Researcher: The target is a Knr4/Smi1-like domain-containing protein from Pseudomonadota: MINIPDYWLDFISKNNLSNKSFEIPDDFDLSGLGADFKVFARSEIDDETSNYYPGINVVKSGYIAVACCLCGSGDPYFINVNDGENGKLYRVYHDDNSIDIVVNNYKDILKFAEPEN

The starting binder is a nanobody: EVQVVESGGGLVQPGGSLRLSCAASGFTFSSGIKLIAWYRQAPGNQHERVAIIARGGKEIYRDSVKGRFTISRDNAKNTGYLQMNSLKSEDTAVYYCATPKRGYSRNYEDYYYWGQGTQVTVSS

Here is the predicted structure of the unmutated complex.
């Protein structure tokens, strides 16, 4: 079981983000691909980080999987515990573990919420 | 329904060139295709990502093809292209065009709509 930062858990709880979908357009996504994702619930964070690639490969560098890709390249989204609160949101590419920044502050995802179903 | 069709494969000598095309149609999203990816698979190997081009023009290449391959797209036609120059024997594979699906899956192949593939053979 991984140690998920309290600032992330507070962020998703206070904003009711578990299982919510977001779309960051390609001209706002710093990686340039566009980011379309669903934020994990707590148990999914543990599972994706510890039991699946690329999480297994990057967790020792502080990366924790926080969202699944809904479309686009199929690469999950991460925070890094070494950034602390208000750190970056990352994309980690599943085929080579390379890493791009999506936004410089993960709280900025609130600007891009998709409509509720 | 979404369909992708590859063309332009063939037999070429080392150092030669080929231009692959990927025609996508039946797309239900209002803004067209977000990205086009080219993958390849040699016998006995997993699919490997060769290049991606986003709707906005961002290009990502596998290291082994950088400087030799150029991906492009014509957004009005929902068509992608892969210009392959300085081809090597290790580029021999079936090349697949892929475009994203909406949805989450842990199986890599479920991320995309795939074409049937086009064979590229680099042999002297």
């Amino acid at each position: 079981m991984i140690n998920i930062p309290d600032y992330w858990l507070d962020f998703i709880s206070k904003n009711n983000l578990s299982n919510k979908s977001f779309e960051i357009p390609d001209d706002f996504d710093l990686s340039g691909l566009g980011a379309d994702f669903k934020v994990f619930a707590r148990s999914e964070i543990d599972d994706e980080t510890s039991n699946y690639y690329p999480g297994i490969n990057v967790v020792k560098s502080g990366y924790i999987a926080v969202a699944c890709c809904l479309c686009g390249s199929g690469d999950p989204y991460f925070i890094n515990v070494n950034d602390g609160e208000n750190g970056k949101l990352y994309r980690v590419y599943h085929d080579d573990n390379s890493i791009d920044i999506v936004v410089n502050n993960y709280k900025d995802i609130l600007k891009f919420a998709e409509p509720e179903n | 329904e979404v369909q992708v069709v590859e063309s332009g494969g063939g037999l070429v000598q080392p150092g030669g060139s080929l231009r692959l095309s990927c025609a996508a149609s039946g797309f239900t999203f209002s803004s067209g295709i977000k990205l086009i990816a080219w993958y390849r698979q040699a016998p006995g190997n997993q699919h490997e990502r060769v290049a991606i081009i986003a709707r906005g023009g961002k290009e990502i290449y596998r290291d082994s093809v950088k400087g030799r391959f150029t991906i492009s797209r014509d957004n009005a036609k929902n068509t992608g292209y892969l210009q392959m120059n300085s081809l090597k024997s290790e580029d021999t594979a079936v090349y697949y065009c892929a475009t994203p699906k909406r949805g989450y899956s842990r199986n890599y192949e479920d991320y995309y709509y795939w074409g049937q593939g086009t064979q590229v053979t680099v042999s002297s």

How does it sit, numbering each chain sequentially rather than by an antibody scheme?

Modeller: All structures and binding changes here are computational predictions, unconfirmed by measurement. CDR3 lies along the target's L70 to G74 loop, with L35 of CDR1 alongside. In CDR2, A54 and I60 rest against target L33. The binder's K34, R49, R102 and R106 form salt bridges with acidic target residues.

Researcher: What does R102S do in CDR3?

Modeller: Predicted binding is about the same, so the starting design remains the parent, the best so far. Arginine pairs with target E114, while serine finds no lasting contact. That salt bridge seems dispensable in this setting.

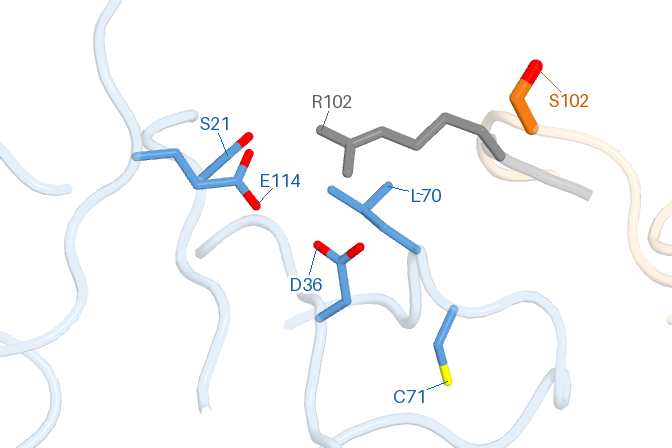
R102S, with the old side chain gray, the new one orange, and target S21, D36, L70, C71 and E114 blue. Dashes in these pictures mark polar contacts in a single prediction; the description keeps to bonds found in a majority of the models.

Researcher: And R106K, further along that loop?

Modeller: Computed binding holds level, and the parent stays. Lysine keeps the salt bridges to target D47 and E48 and the packing against Y52, losing only the hydrogen bond to Y52. A long, positive side chain appears sufficient.

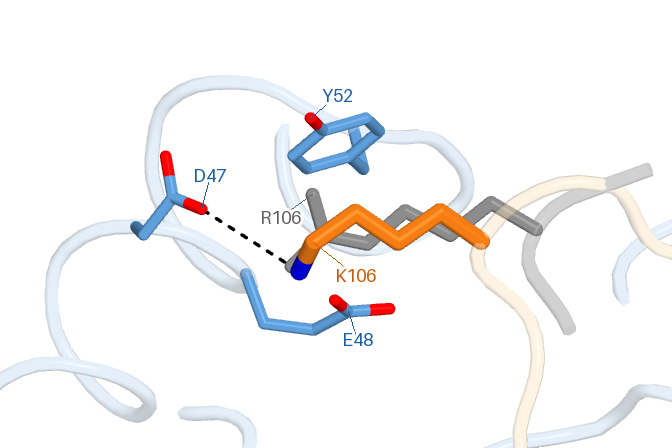
R106K beside target D47, E48 and Y52.

Researcher: What about Y111W, also in CDR3?

Modeller: It comes out ahead in the prediction and becomes the parent. Tyrosine rests on target G74, whereas tryptophan spans S73, G74 and H94. The broader ring plausibly outweighs the loss of a backbone hydrogen bond from binder G56 to target D26.

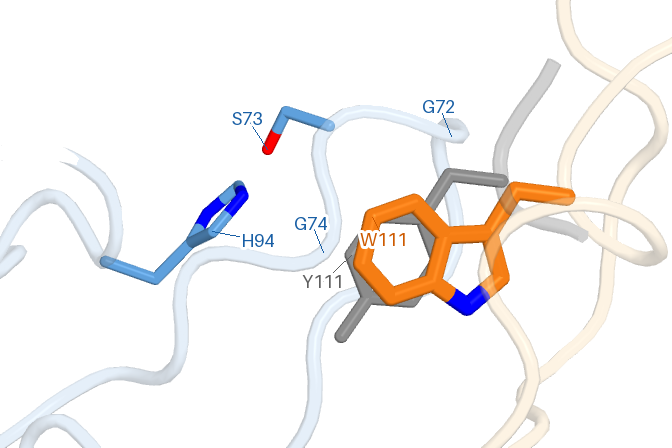
Y111W with target G72, S73, G74 and H94.

Researcher: How does K58P fare in CDR2?

Modeller: Predicted affinity decreases sharply, so lysine stays. It hydrogen-bonds to the target's S31 backbone, lies against G32 and pairs with D100. Proline removes the charge and constrains the backbone, either of which could matter, but the mutant cannot be placed reliably.

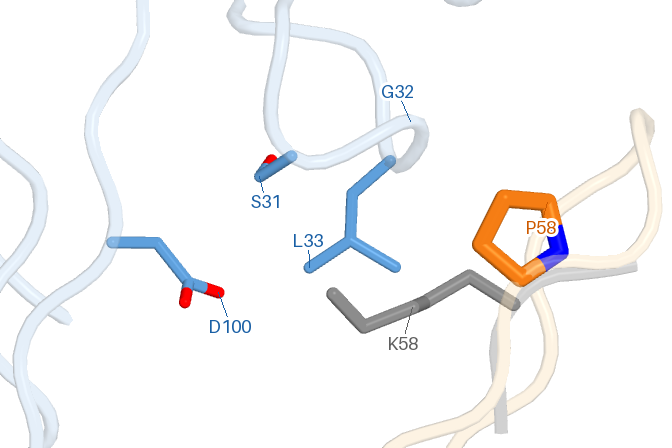
K58P with target S31, G32, L33 and D100.

Researcher: And K58H/R106Y?

Modeller: The pair is expected to reduce affinity and is dropped. Largely uncharged rings replace the partners of target D100, D47 and E48. Lost charge pairing is a reasonable guess, though the binding geometry is uncertain and neither mutation is isolated.

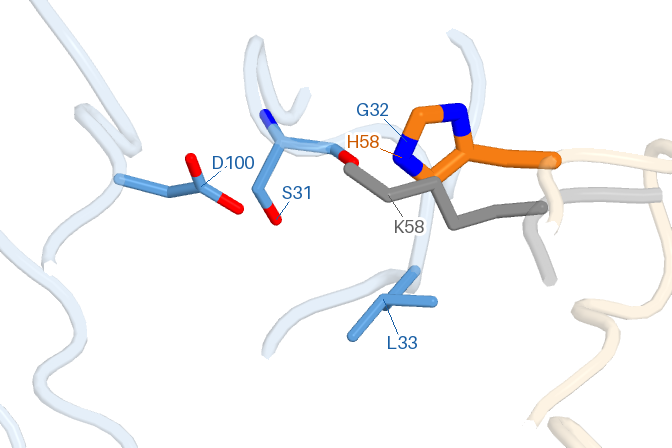
K58H, from this pair, with target S31, G32, L33 and D100.

Researcher: What does R106W do alone?

Modeller: Predicted binding is weaker, and arginine is retained. No dependable pose emerges. Tryptophan could in principle stack on target Y52, but cannot form salt bridges with D47 and E48. Since lysine is tolerated, charge looks important here.

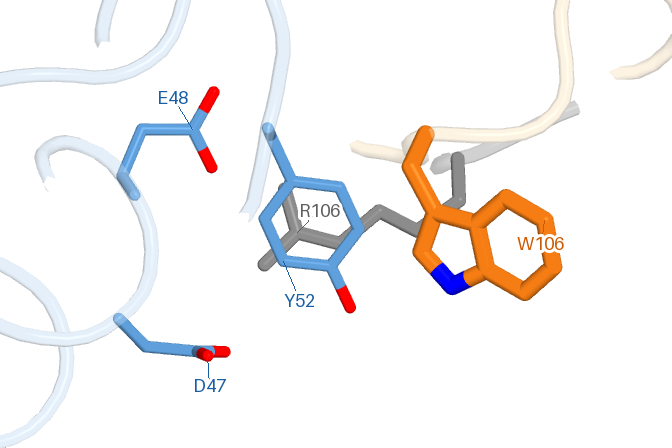
R106W with target D47, E48 and Y52.

Researcher: What about Y112F in CDR3?

Modeller: Predicted affinity is essentially unchanged, so the parent stands. Tyrosine only grazes target G72 and S73 in this parent. Phenylalanine settles against G72, and binder G56 regains its hydrogen bond to target D26. The hydroxyl seems to add little here.

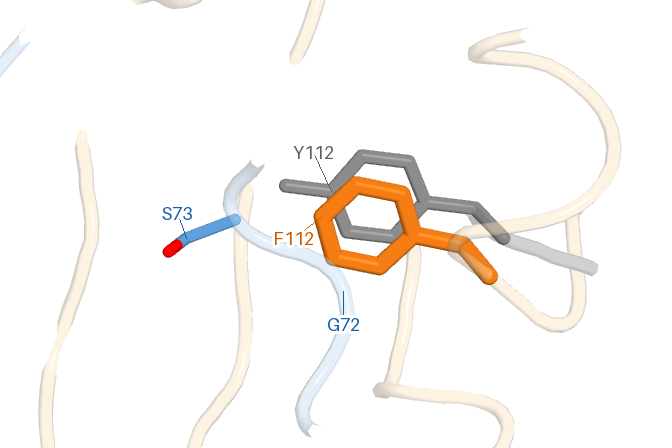
Y112F beside target G72 and S73.

Researcher: And K58S/I60V in CDR2?

Modeller: This trial comes out behind in the prediction and is set aside. Serine cannot replace lysine's salt bridge to target D100, and valine offers less surface than isoleucine to target L33 and Y93. Either could contribute, and the structure is too uncertain to say.

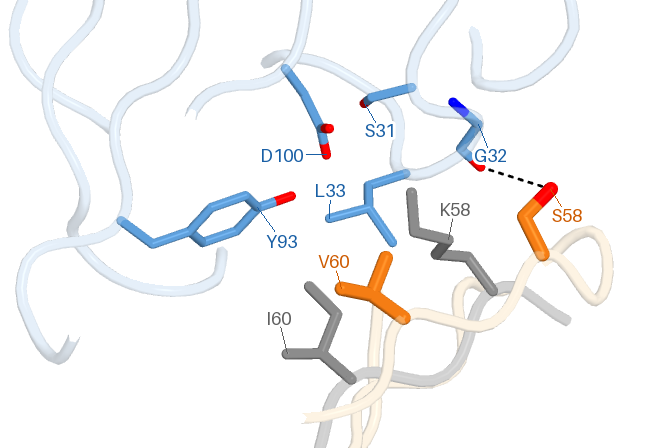
K58S/I60V with target S31, G32, L33, Y93 and D100.

Researcher: What happens with G103R in CDR3?

Modeller: Computed binding goes up markedly, making this the parent. Glycine shares a backbone hydrogen bond with target L70, which arginine merely brushes, so local contacts do not explain the gain. Elsewhere, binder K34 gains a salt bridge to target D26, L35 packing against target C71, and K58 a hydrogen bond to target Y93. Binder Y104 and R106 lose hydrogen bonds, and W111 leaves target H94. The benefit may come from this wider resettling.

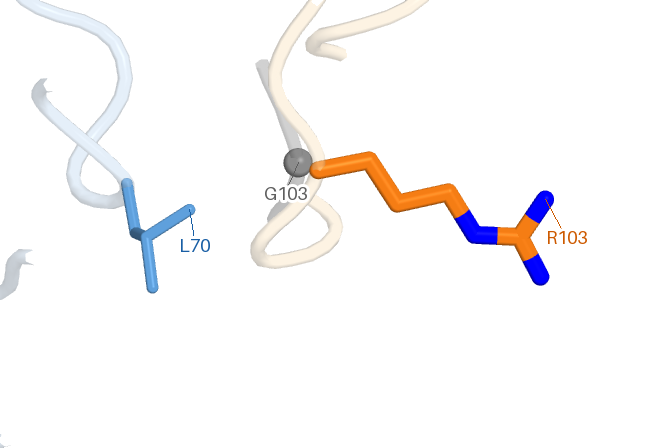
G103R beside target L70.

Researcher: How about R55K/W111Y, across CDR2 and CDR3?

Modeller: Predicted binding is much weaker, and neither is kept. R55 bridges target E23 and D26, while lysine scarcely reaches D26. Tyrosine keeps target G74 but gives up tryptophan's contact with G72. Both losses could count.

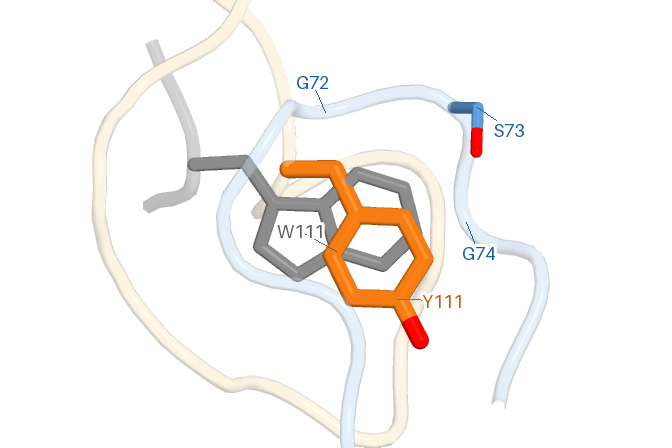
W111Y, from this pair, with target G72, S73 and G74.

Researcher: And G56S/Y104K, in the same loops?

Modeller: It falls far behind in the prediction and is discarded. Position 56 trades a faint contact with target D26 for one with G32. At 104, ring packing against target C68 gives way to lysine against L70. Losing that ring may hurt, but the trial cannot separate the mutations.

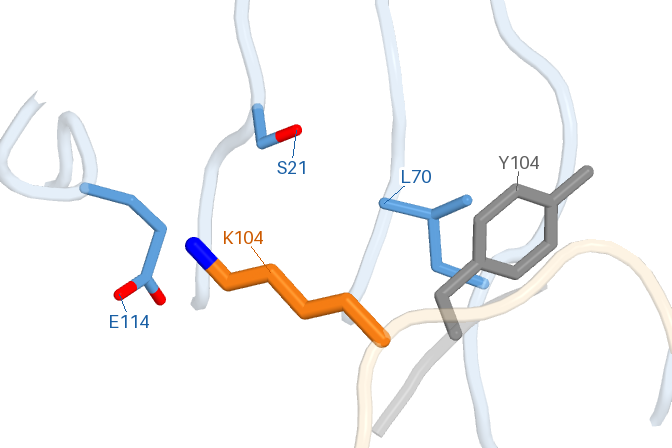
Y104K with target S21, L70 and E114, the old binder overlaid on the new pose.

Researcher: What does G56P do?

Modeller: Computed binding goes down steeply, leaving the parent in place. Glycine skims target D26, whereas proline skims L33 with the nanobody sitting differently. This version of CDR2 may be unable to accommodate a rigid ring in the original orientation.

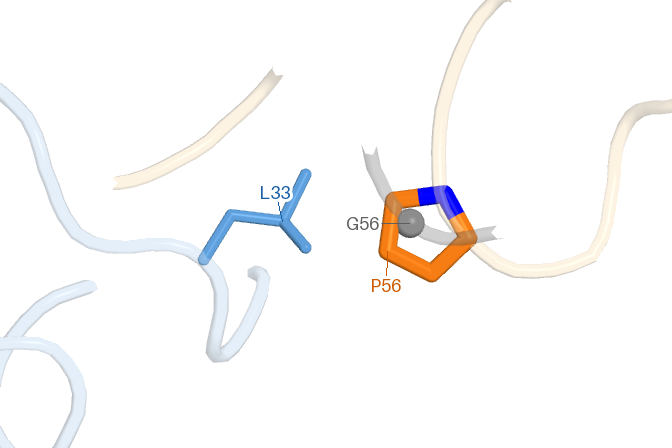
G56P near target L33, the old binder overlaid on the new pose.

Researcher: And its neighbour, R55T?

Modeller: It is expected to reduce affinity greatly, so arginine stays. Threonine loses the salt bridges to target E23 and D26, and binder K34 also loses its bridge to D26. Polar contacts gained elsewhere do not compensate, suggesting this acidic patch needs a long, positive partner.

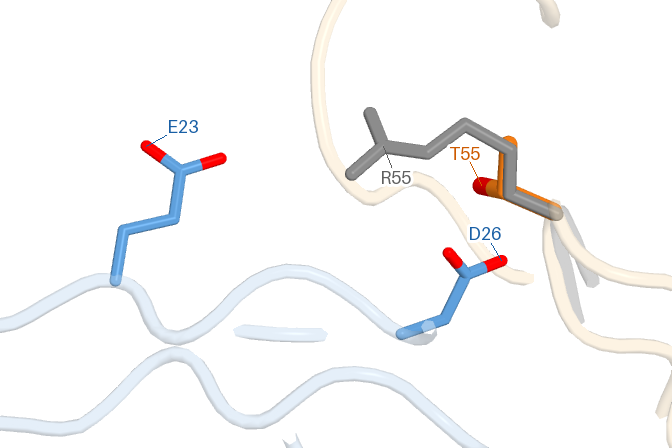
R55T with target E23 and D26.

Researcher: What about Y112K?

Modeller: Predicted affinity decreases substantially, and the mutation is dropped. Tyrosine now lies against target G72 and hydrogen-bonds to its backbone, while the lysine variant has no trustworthy pose. Given the earlier tolerance of phenylalanine, the ring is probably what matters.

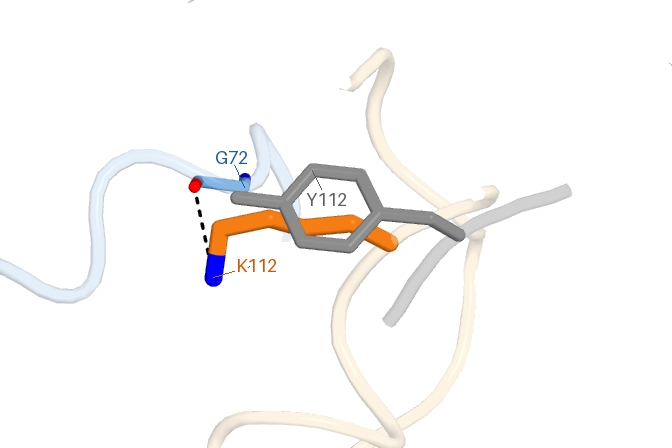
Y112K beside target G72.

Researcher: How does L35N fare in CDR1?

Modeller: Predicted binding is far weaker, so leucine remains. It covers target C71, G72 and S73, whereas asparagine makes a hydrogen bond to the C71 backbone. That bond apparently cannot repay the lost packing and the cost of stripping water from an amide.

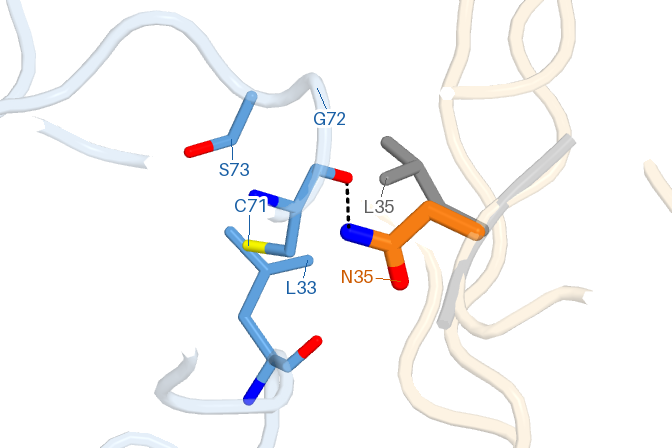
L35N with target L33, C71, G72 and S73.

Researcher: What happens with A54G/G56P?

Modeller: Predicted affinity increases, and this becomes the parent. Glycine gives up most of alanine's contact with target L33, but proline nestles against D26, G32, L33 and G34. Binder L35 and I52 also reach target L33, and K58 swaps its hydrogen bond to target S31 for a backbone one with G32. Since G56P alone falls far behind, glycine probably supplies room or flexibility that proline needs. A54G alone is untested.

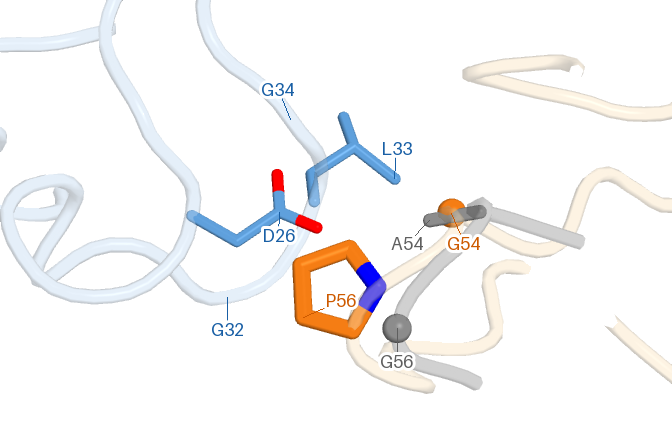
A54G/G56P with target D26, G32, L33 and G34.

Researcher: And G54M?

Modeller: Computed binding goes down sharply, so glycine is kept. The pose changes, and the light touch on target L33 becomes marginal contact with S73 and R91. This fits the idea that position 54 has little room beside the binder's proline.

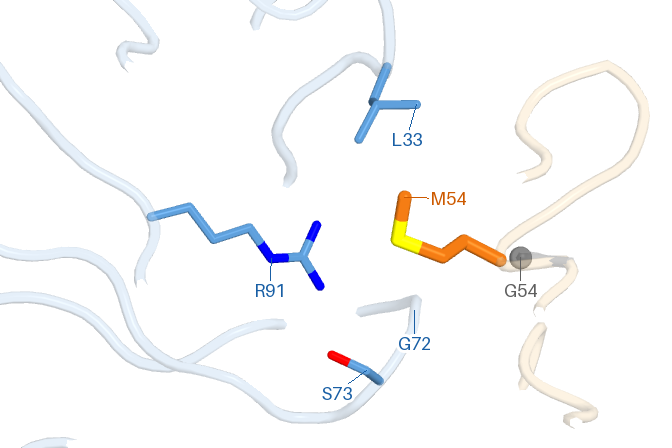
G54M with target L33, G72, S73 and R91, the old binder overlaid on the new pose.

Researcher: What does R102S do on this parent?

Modeller: It comes out far behind in the prediction and is not kept. Arginine now pairs with target D36 as well as E114, and leans on D36 and L70. Serine only grazes target G74 in an altered pose. A mutation that is neutral at the start is costly here, perhaps because arginine now holds more of the interface.

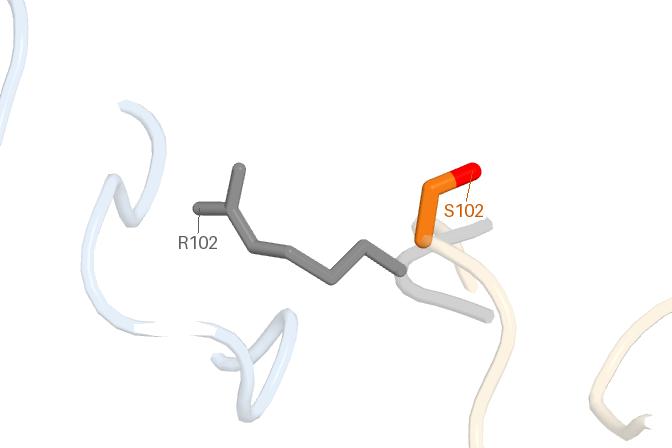
R102S, the old binder overlaid on the new pose, with no target residue close enough to draw.

Researcher: Which design is best overall?

Modeller: The one carrying A54G/G56P/G103R/Y111W, whose predicted binding is much stronger than the starting design's, with a confidently modelled interface: EVQVVESGGGLVQPGGSLRLSCAASGFTFSSGIKLIAWYRQAPGNQHERVAIIGRPGKEIYRDSVKGRFTISRDNAKNTGYLQMNSLKSEDTAVYYCATPKRRYSRNYEDWYYWGQGTQVTVSS

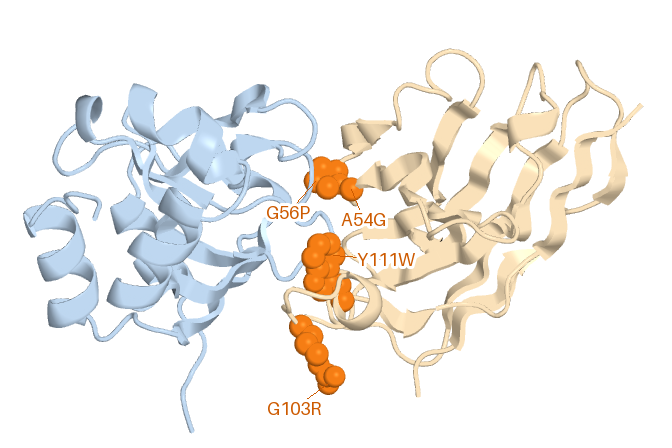
The final complex, with the target pale blue, the binder pale orange and side chains that differ from the start as orange spheres.

Researcher: So what does this target want from a binder?

Modeller: The predictions favor long, positive side chains facing its acids: binder K34 at target E23 and D26, R49 at D95, R55 at D26, K58 at D100, R102 at D36 and E114, and arginine or lysine at 106 for D47 and E48. K34 and R49 are supported by contacts alone. Arginine at 103 is also favored, seemingly indirectly.

They also favor hydrophobic cover over the target's C68 to G74 stretch, from binder L35, Y104, W111 and an aromatic ring at 112. Around target L33, binder I52, I60 and P56 supply packing, with that proline favored only alongside glycine at 54.

They argue against removing those positive charges, adding bulk at 54, or trading the packing at 35 and 112 for polar side chains. A mutation's predicted effect can change with the parent, so it deserves another look when the interface shifts.